Client: The target is an HPt domain-containing protein from Aspergillus.

Target sequence: MAMTKLEGKLPSGSLDFSVFEYIISLDDSDENDFGQDIVFGFFERAEETFNSIEESLEEKDFETISKYASCLREPSEAIGLIKVPDGLLKVERYSLGQNEDGTEAPDSDDLDLRLERVREACETVKKDCGDVEGPFREFYEELEDKKDD

Starting minibinder: SRDRSRIIAKLKTLEMLVTDIILVVHAFVIFVISQRGEGPSDEEVREYLEDLIAQYDFTEEELEAIREAFEKLLARLRRKKRRVEAEANQ

Backbone model:
């Protein structure tokens, strides 16, 4: 019931449920702390990472931006997110002057264009993160309410 | 001061990085299951962790936190394995 409600509230294609179900299967009976800590630890780290990326954009430090995006992408994949790591890969690749597929961008020496592509990719992934966070909060609030019953 | 802010940022990174390491190890377990049909051995998971943390410059405090969280993960994996085996024998 709680999982079905989560699926209904998440954007289509935002989560690989088999990955997430495995994570929560590691919780002991009557406990939700393992999955909950992973999920909300990720969102806290994501907020900090986006703030760090924004600071690096002010300095046009593209190498650092690429590193921050890479560091966040692995955990996002590990909890089963789909759109978020796809967006983070765009941030990584655009910061390095590459197309989404990793090939050299034709205008890689146009730093204003590179900056704009990186900003747009960052705004998209921030939105994708926000879109999934709310449903996850409702899911764990519901699990906590059932525990009190 | 800037030094104080840098220290606070490192402390938050420590908490998040420890969690991220455990998530990455967990993803390795899922990957092995998808490739072999069964999970890796405890030794395989431990070797993966040690290889992973060697890529970073963790302090002793960070390493202690990582290893503590890792042992909790291993305990959970063992409990799940026993639960699955018990259900298969019914």

Consultant: The structures and binding changes here all come from a computational model, and none is measured.

Client: Does R76M weaken or strengthen the binder's association with the target?

Consultant: It is predicted to weaken it. Binder Arg76, in helix 3, forms a salt bridge with target Asp33, lies against target Leu26 and Phe34, and hydrogen-bonds to the Leu26 backbone. The mutant cannot be placed reliably, so its contacts are unknown, but methionine's side chain can supply neither polar interaction.

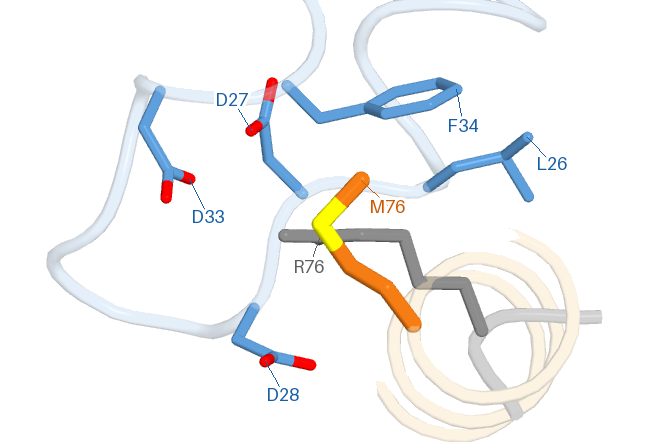
R76M laid onto the parent's pose near target Leu26, Asp33 and Phe34, with the old side chain gray, the new one orange and target residues blue. In every panel, a dashed line is a polar contact in that particular model; the text goes by what most predictions agree on, which may be fewer bonds.

Client: What does M16Q do to complex formation?

Consultant: Complex formation is predicted to be strongly favoured. In binder helix 1, Met16 touches target Gly41 and Arg45, while Gln16 touches only Arg45. Binder Leu11 also gains contact with target Lys67 and Tyr68, though binder Ala27 leaves target Ala78. A polar amide may suit the charged arginine better. This mutant becomes the parent sequence.

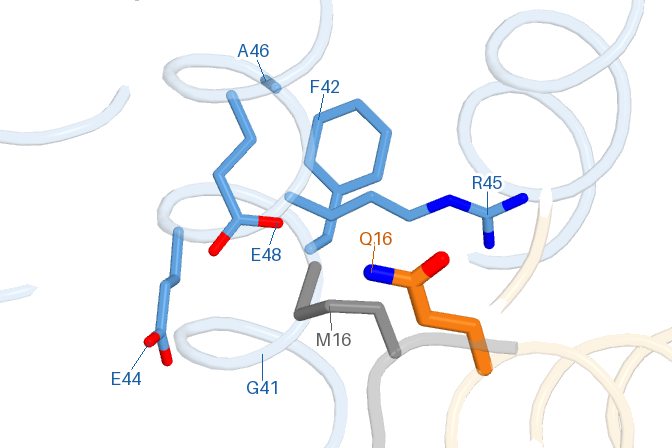
M16Q beside target Gly41, Glu44, Arg45 and Glu48.

Client: So if I introduce L23M, does binding go down?

Consultant: Yes, predicted binding drops. Binder Leu23, in helix 1, sits in a hydrophobic patch of target Ile38, Pro75, Ala78 and Ile79. Methionine loses Pro75, suggesting that an unbranched chain fits the patch less well.

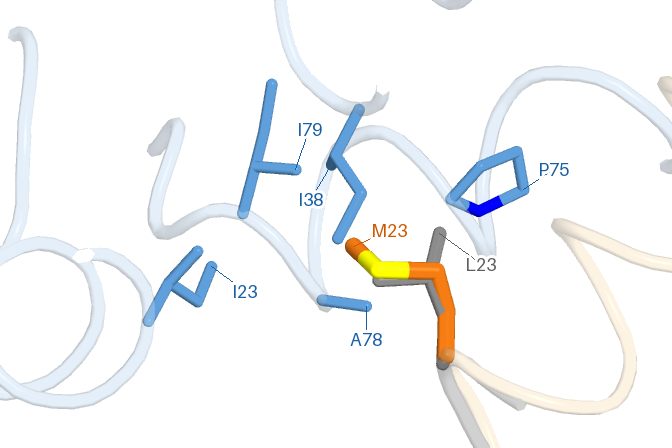
L23M among target Ile38, Pro75, Ala78 and Ile79.

Client: Would the L23V mutant bind any differently from the parent sequence?

Consultant: Yes, far more weakly in the model. Valine also loses target Pro75, and binder Leu11 parts from target Lys67 and Cys71. Valine is shorter than leucine and less suited to a helix, and either could contribute.

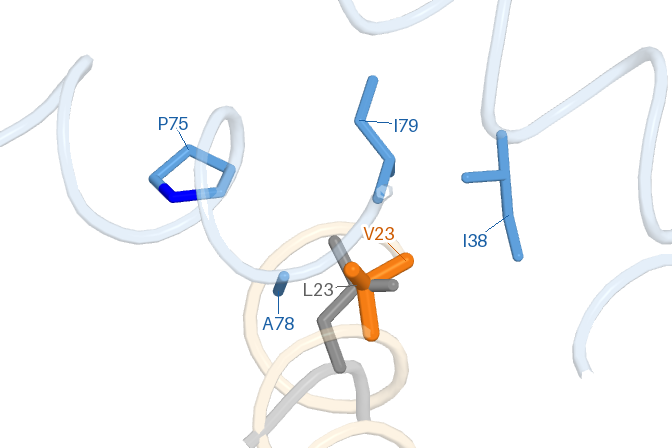
L23V with target Ile38, Pro75, Ala78 and Ile79.

Client: Does R83K make the binder less effective?

Consultant: No, it is predicted to bind about equally well, and the parent sequence stays. Binder Arg83, in helix 3, hydrogen-bonds to the backbone of target Ser25 and Asp27 and pairs with target Asp28. Lysine keeps only the salt bridge, which seems to be enough.

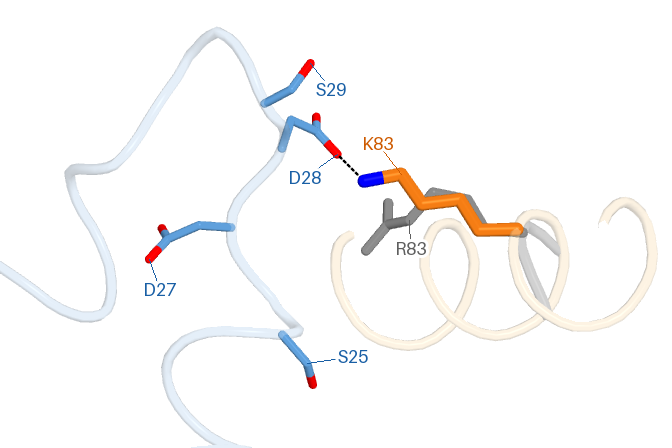
R83K near target Ser25, Asp27 and Asp28.

Client: Is binding lower or higher after R83E?

Consultant: Much lower, by prediction. No dependable arrangement of the complex emerges. Glutamate would put a negative charge where the binder's arginine pairs with target Asp28, so repulsion is a likely cause, consistent with lysine being tolerated.

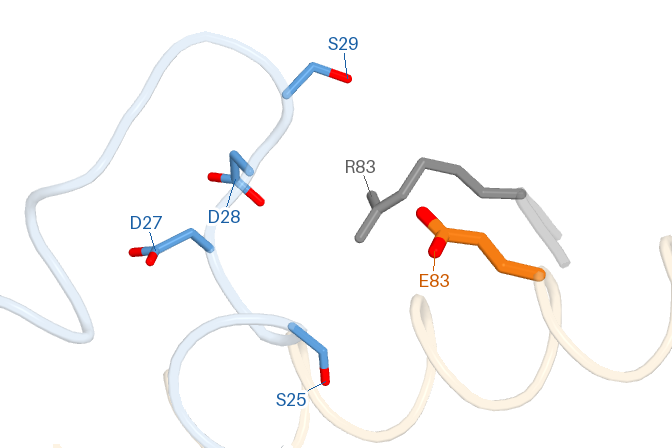
R83E near target Ser25, Asp27 and Asp28.

Client: Does R76A weaken or strengthen the association?

Consultant: It greatly weakens the predicted association. As with methionine, the binder's placement is uncertain. Alanine has neither the charge to pair with target Asp33 nor the length to cover target Leu26 and Phe34, which may explain the larger penalty.

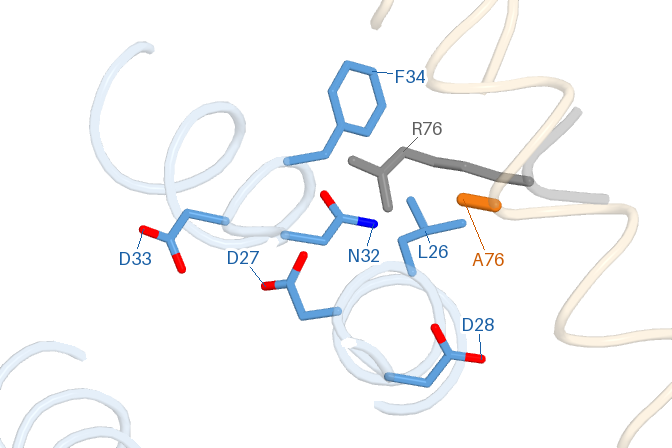
R76A with target Leu26, Asp33 and Phe34.

Client: What is the outlook for complex formation with D20F?

Consultant: It is predicted to be strongly disfavoured. Binder Asp20, in helix 1, makes a salt bridge with target Arg45 and touches target Pro75. Phenylalanine finds no consistent partner, and binder Leu11 loses target Lys67, Tyr68 and Cys71. The charge pair may help position this part of the binder.

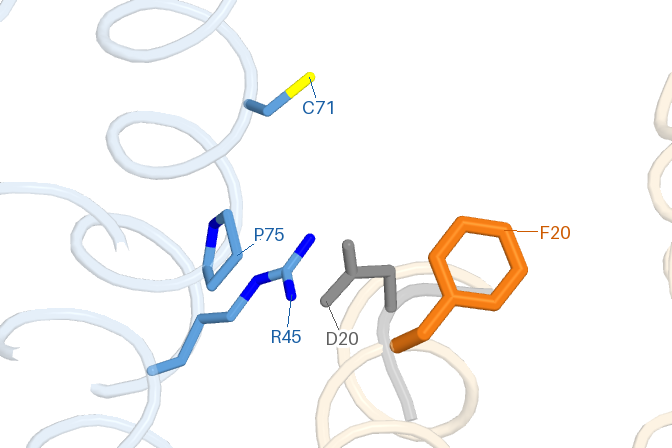
D20F near target Arg45, Cys71 and Pro75.

Client: If I introduce I30L, does binding go down?

Consultant: No, it is predicted to go up. At this site in binder helix 1, both side chains rest against target Val19 and Tyr22, so the contacts don't explain the gain. Leucine's greater preference for helices might. The parent sequence now carries M16Q and I30L.

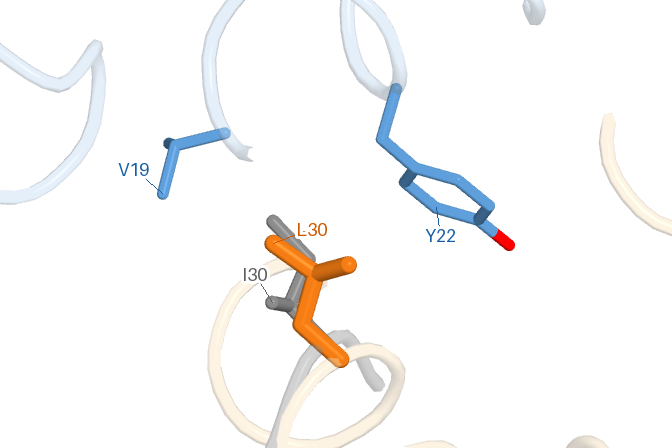
I30L beside target Val19 and Tyr22.

Client: Would D20F change binding in this new parent sequence?

Consultant: Yes, it is again expected to bind far more weakly. This time the ring lies against target Arg45 and Pro75, but the salt bridge is gone and binder Leu11 loses target Tyr68 and Cys71. Nonpolar contact apparently cannot replace the charge pair.

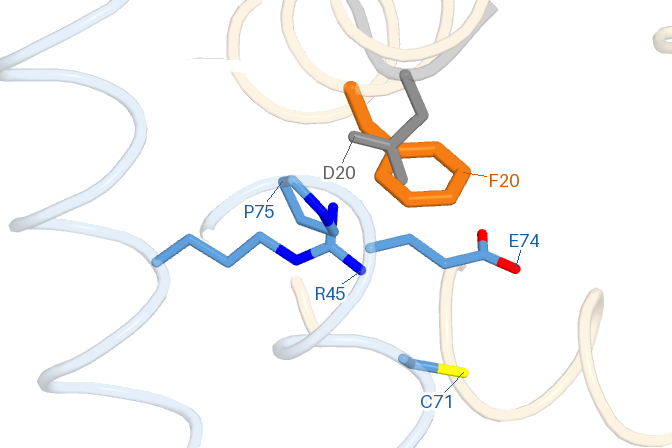
D20F with target Arg45, Cys71, Glu74 and Pro75.

Client: Does K80Q render the binder less effective?

Consultant: Yes, less effective in the prediction. Binder Lys80, in helix 3, runs along target Tyr22, Ser25 and Leu26 and hydrogen-bonds to Ser25. Glutamine loses that bond and the Tyr22 contact, perhaps because it is shorter.

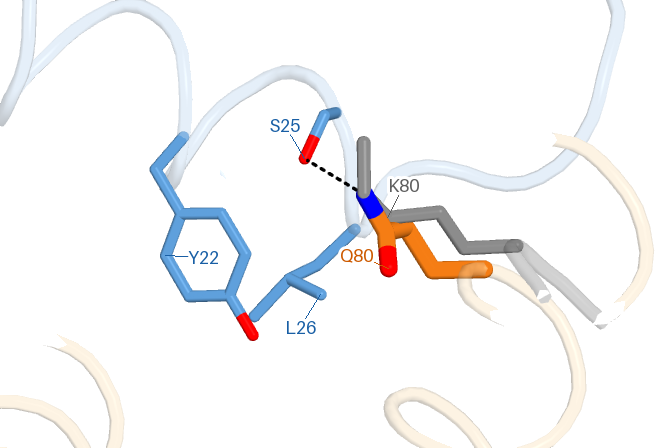
K80Q beside target Tyr22, Ser25 and Leu26.

Client: Is binding lower or higher after Q16L?

Consultant: Computed binding is much lower. Leucine keeps glutamine's contact with target Arg45 and adds target Gly41, while binder Leu11 loses target Cys71. Methionine also touches Gly41 and fares poorly, so a hydrophobic residue here may seat the helix less favourably.

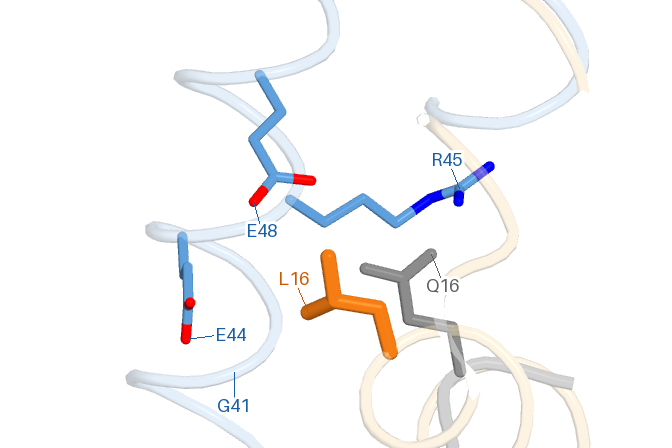
Q16L beside target Gly41, Glu44, Arg45 and Glu48.

Client: Does R2M weaken or strengthen the association?

Consultant: It weakens it in the model. Binder Arg2, in the N-terminal loop, has no persistent contact with the target, and methionine only grazes target Lys67. These contacts don't account for the loss.

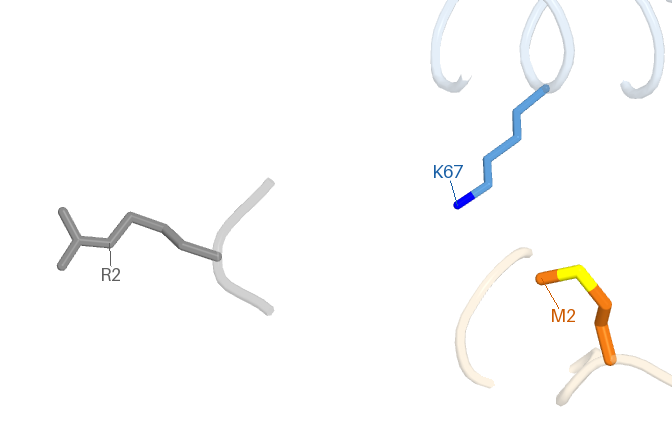
R2M near target Lys67, with the parent binder laid onto the mutant's pose.

Client: How does V24R affect complex formation?

Consultant: It is predicted to leave it essentially unaffected. Binder Val24, in helix 1, only brushes target Glu74, whereas arginine lies against it and forms a salt bridge. The cost of ordering and desolvating a long charged chain may cancel the benefit. The edit is not kept.

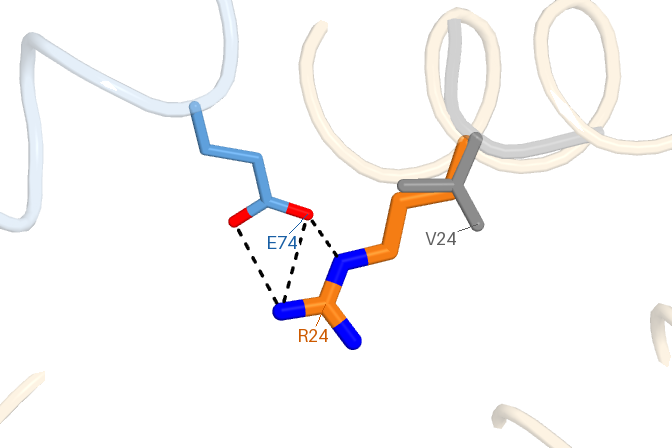
V24R beside target Glu74.

Client: So if I introduce R76Q, does binding go down?

Consultant: Yes, predicted binding drops sharply. Glutamine still touches target Leu26 and hydrogen-bonds to target Asn32. However, it gives up arginine's bond to the Leu26 backbone, its contact with target Phe34 and the salt bridges it makes in this parent sequence with target Asp28 and Asp33. Methionine, alanine and glutamine all lack the positive charge, a plausible common cause.

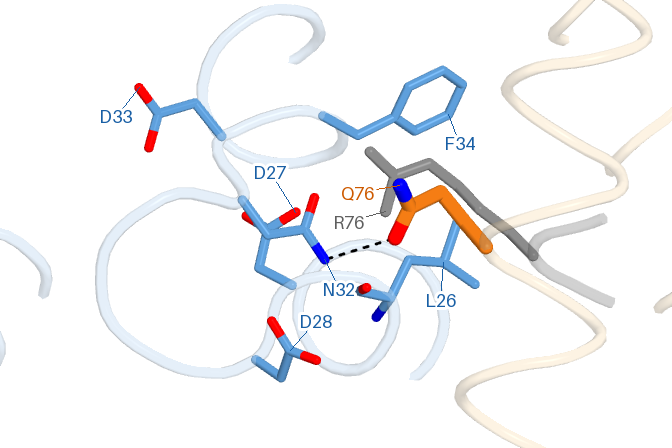
R76Q with target Leu26, Asp28, Asn32, Asp33 and Phe34.

Client: Would L23S bind any differently from the parent sequence?

Consultant: Yes, far more weakly, the model predicts. Where leucine covers the hydrophobic patch, the small, polar serine scarcely reaches target Ile38 and Ala78 and loses target Pro75 and Ile79. Together with methionine and valine, it suggests that the patch needs both leucine's nonpolar character and its shape.

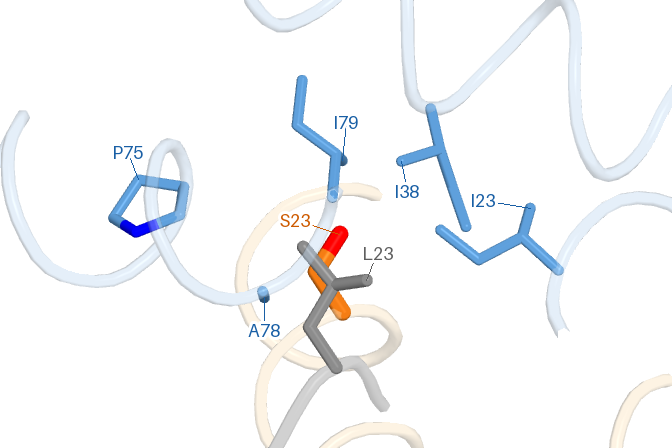
L23S among target Ile38, Pro75, Ala78 and Ile79.

Client: Does L49F make the binder less effective?

Consultant: No, it is predicted to be more effective. Position 49 is in binder helix 2, and neither residue there keeps contact with the target, so the interface offers no explanation. An effect on the binder's own fold is possible. L49F joins the parent sequence.

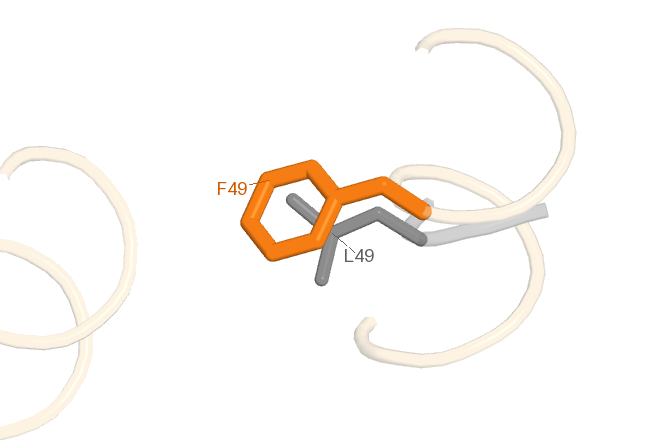
L49F, with no target residue near enough to be drawn.

Client: Is binding lower or higher after R4Y?

Consultant: Neither, as predicted binding is essentially the same. In the binder's N-terminal loop, neither arginine nor tyrosine at this position settles against the target. The parent sequence is unchanged.

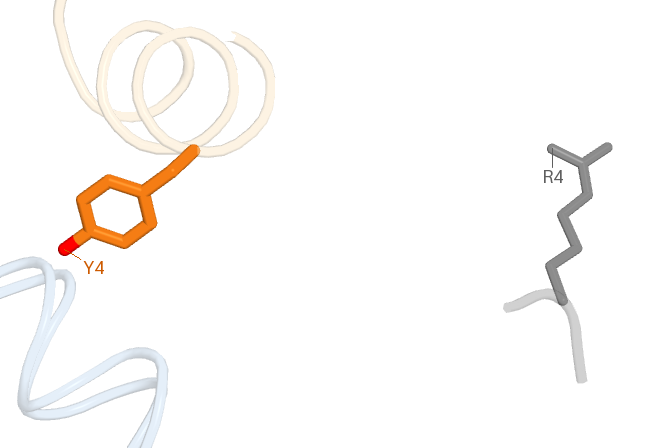
R4Y, with the parent binder laid onto the mutant's pose and no target residue close enough to show.

Client: Does S34K weaken or strengthen the association?

Consultant: It is predicted to do neither. Binder Ser34, in helix 1, has no regular partner on the target, and lysine only skims target Ser18, probably too lightly to matter. The edit is not carried forward.

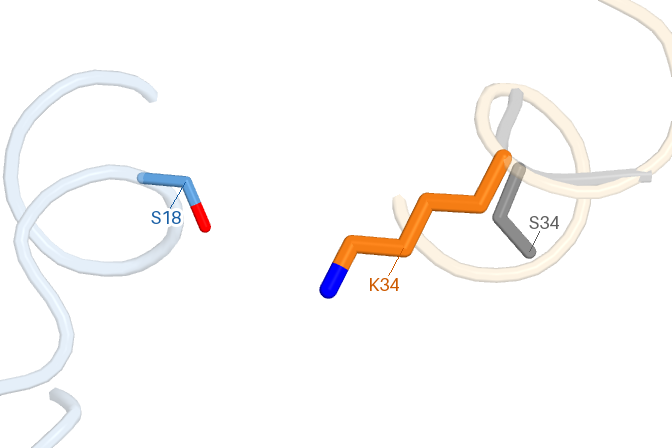
S34K near target Ser18.

Client: Which sequence comes out best overall?

Consultant: The one with M16Q, I30L and L49F. It is predicted to bind far better than the start, and its interface is modelled with confidence.

Best sequence: SRDRSRIIAKLKTLEQLVTDIILVVHAFVLFVISQRGEGPSDEEVREYFEDLIAQYDFTEEELEAIREAFEKLLARLRRKKRRVEAEANQ

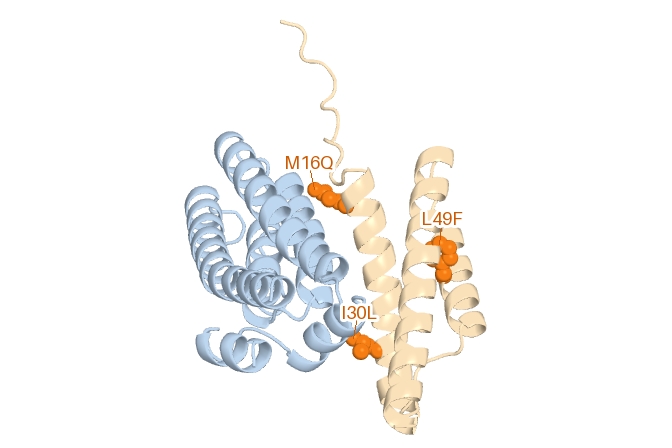
The whole final complex, with the target pale blue, the binder pale orange and the side chains that differ from the start as orange spheres.

Client: What does this target want from a binder?

Consultant: The predictions favour an interface carried by binder helices 1 and 3. On helix 1, they favour Leu23 in the patch of target Ile38, Pro75, Ala78 and Ile79, and Leu30 against target Val19 and Tyr22. Target Arg45 is best met by polar partners, binder Gln16 and the negatively charged Asp20. Binder Leu11 lies against target Lys67, Tyr68 and Cys71, and several poorer mutants lose some of that contact, though no edit tests it directly.

On helix 3, they favour long, positively charged side chains: Arg76 for target Leu26, Asp33 and Phe34, Lys80 along target Tyr22, Ser25 and Leu26, and arginine or lysine at 83 for target Asp28. Away from the interface, they prefer phenylalanine to leucine at binder position 49 and arginine to methionine at 2, for unclear reasons.

In the binder, the predictions argue against methionine or leucine at 16, phenylalanine at 20, a smaller or unbranched residue at 23, neutral replacements at 76 or 80, and a negative charge at 83. An added contact, even a salt bridge, does not by itself improve predicted binding.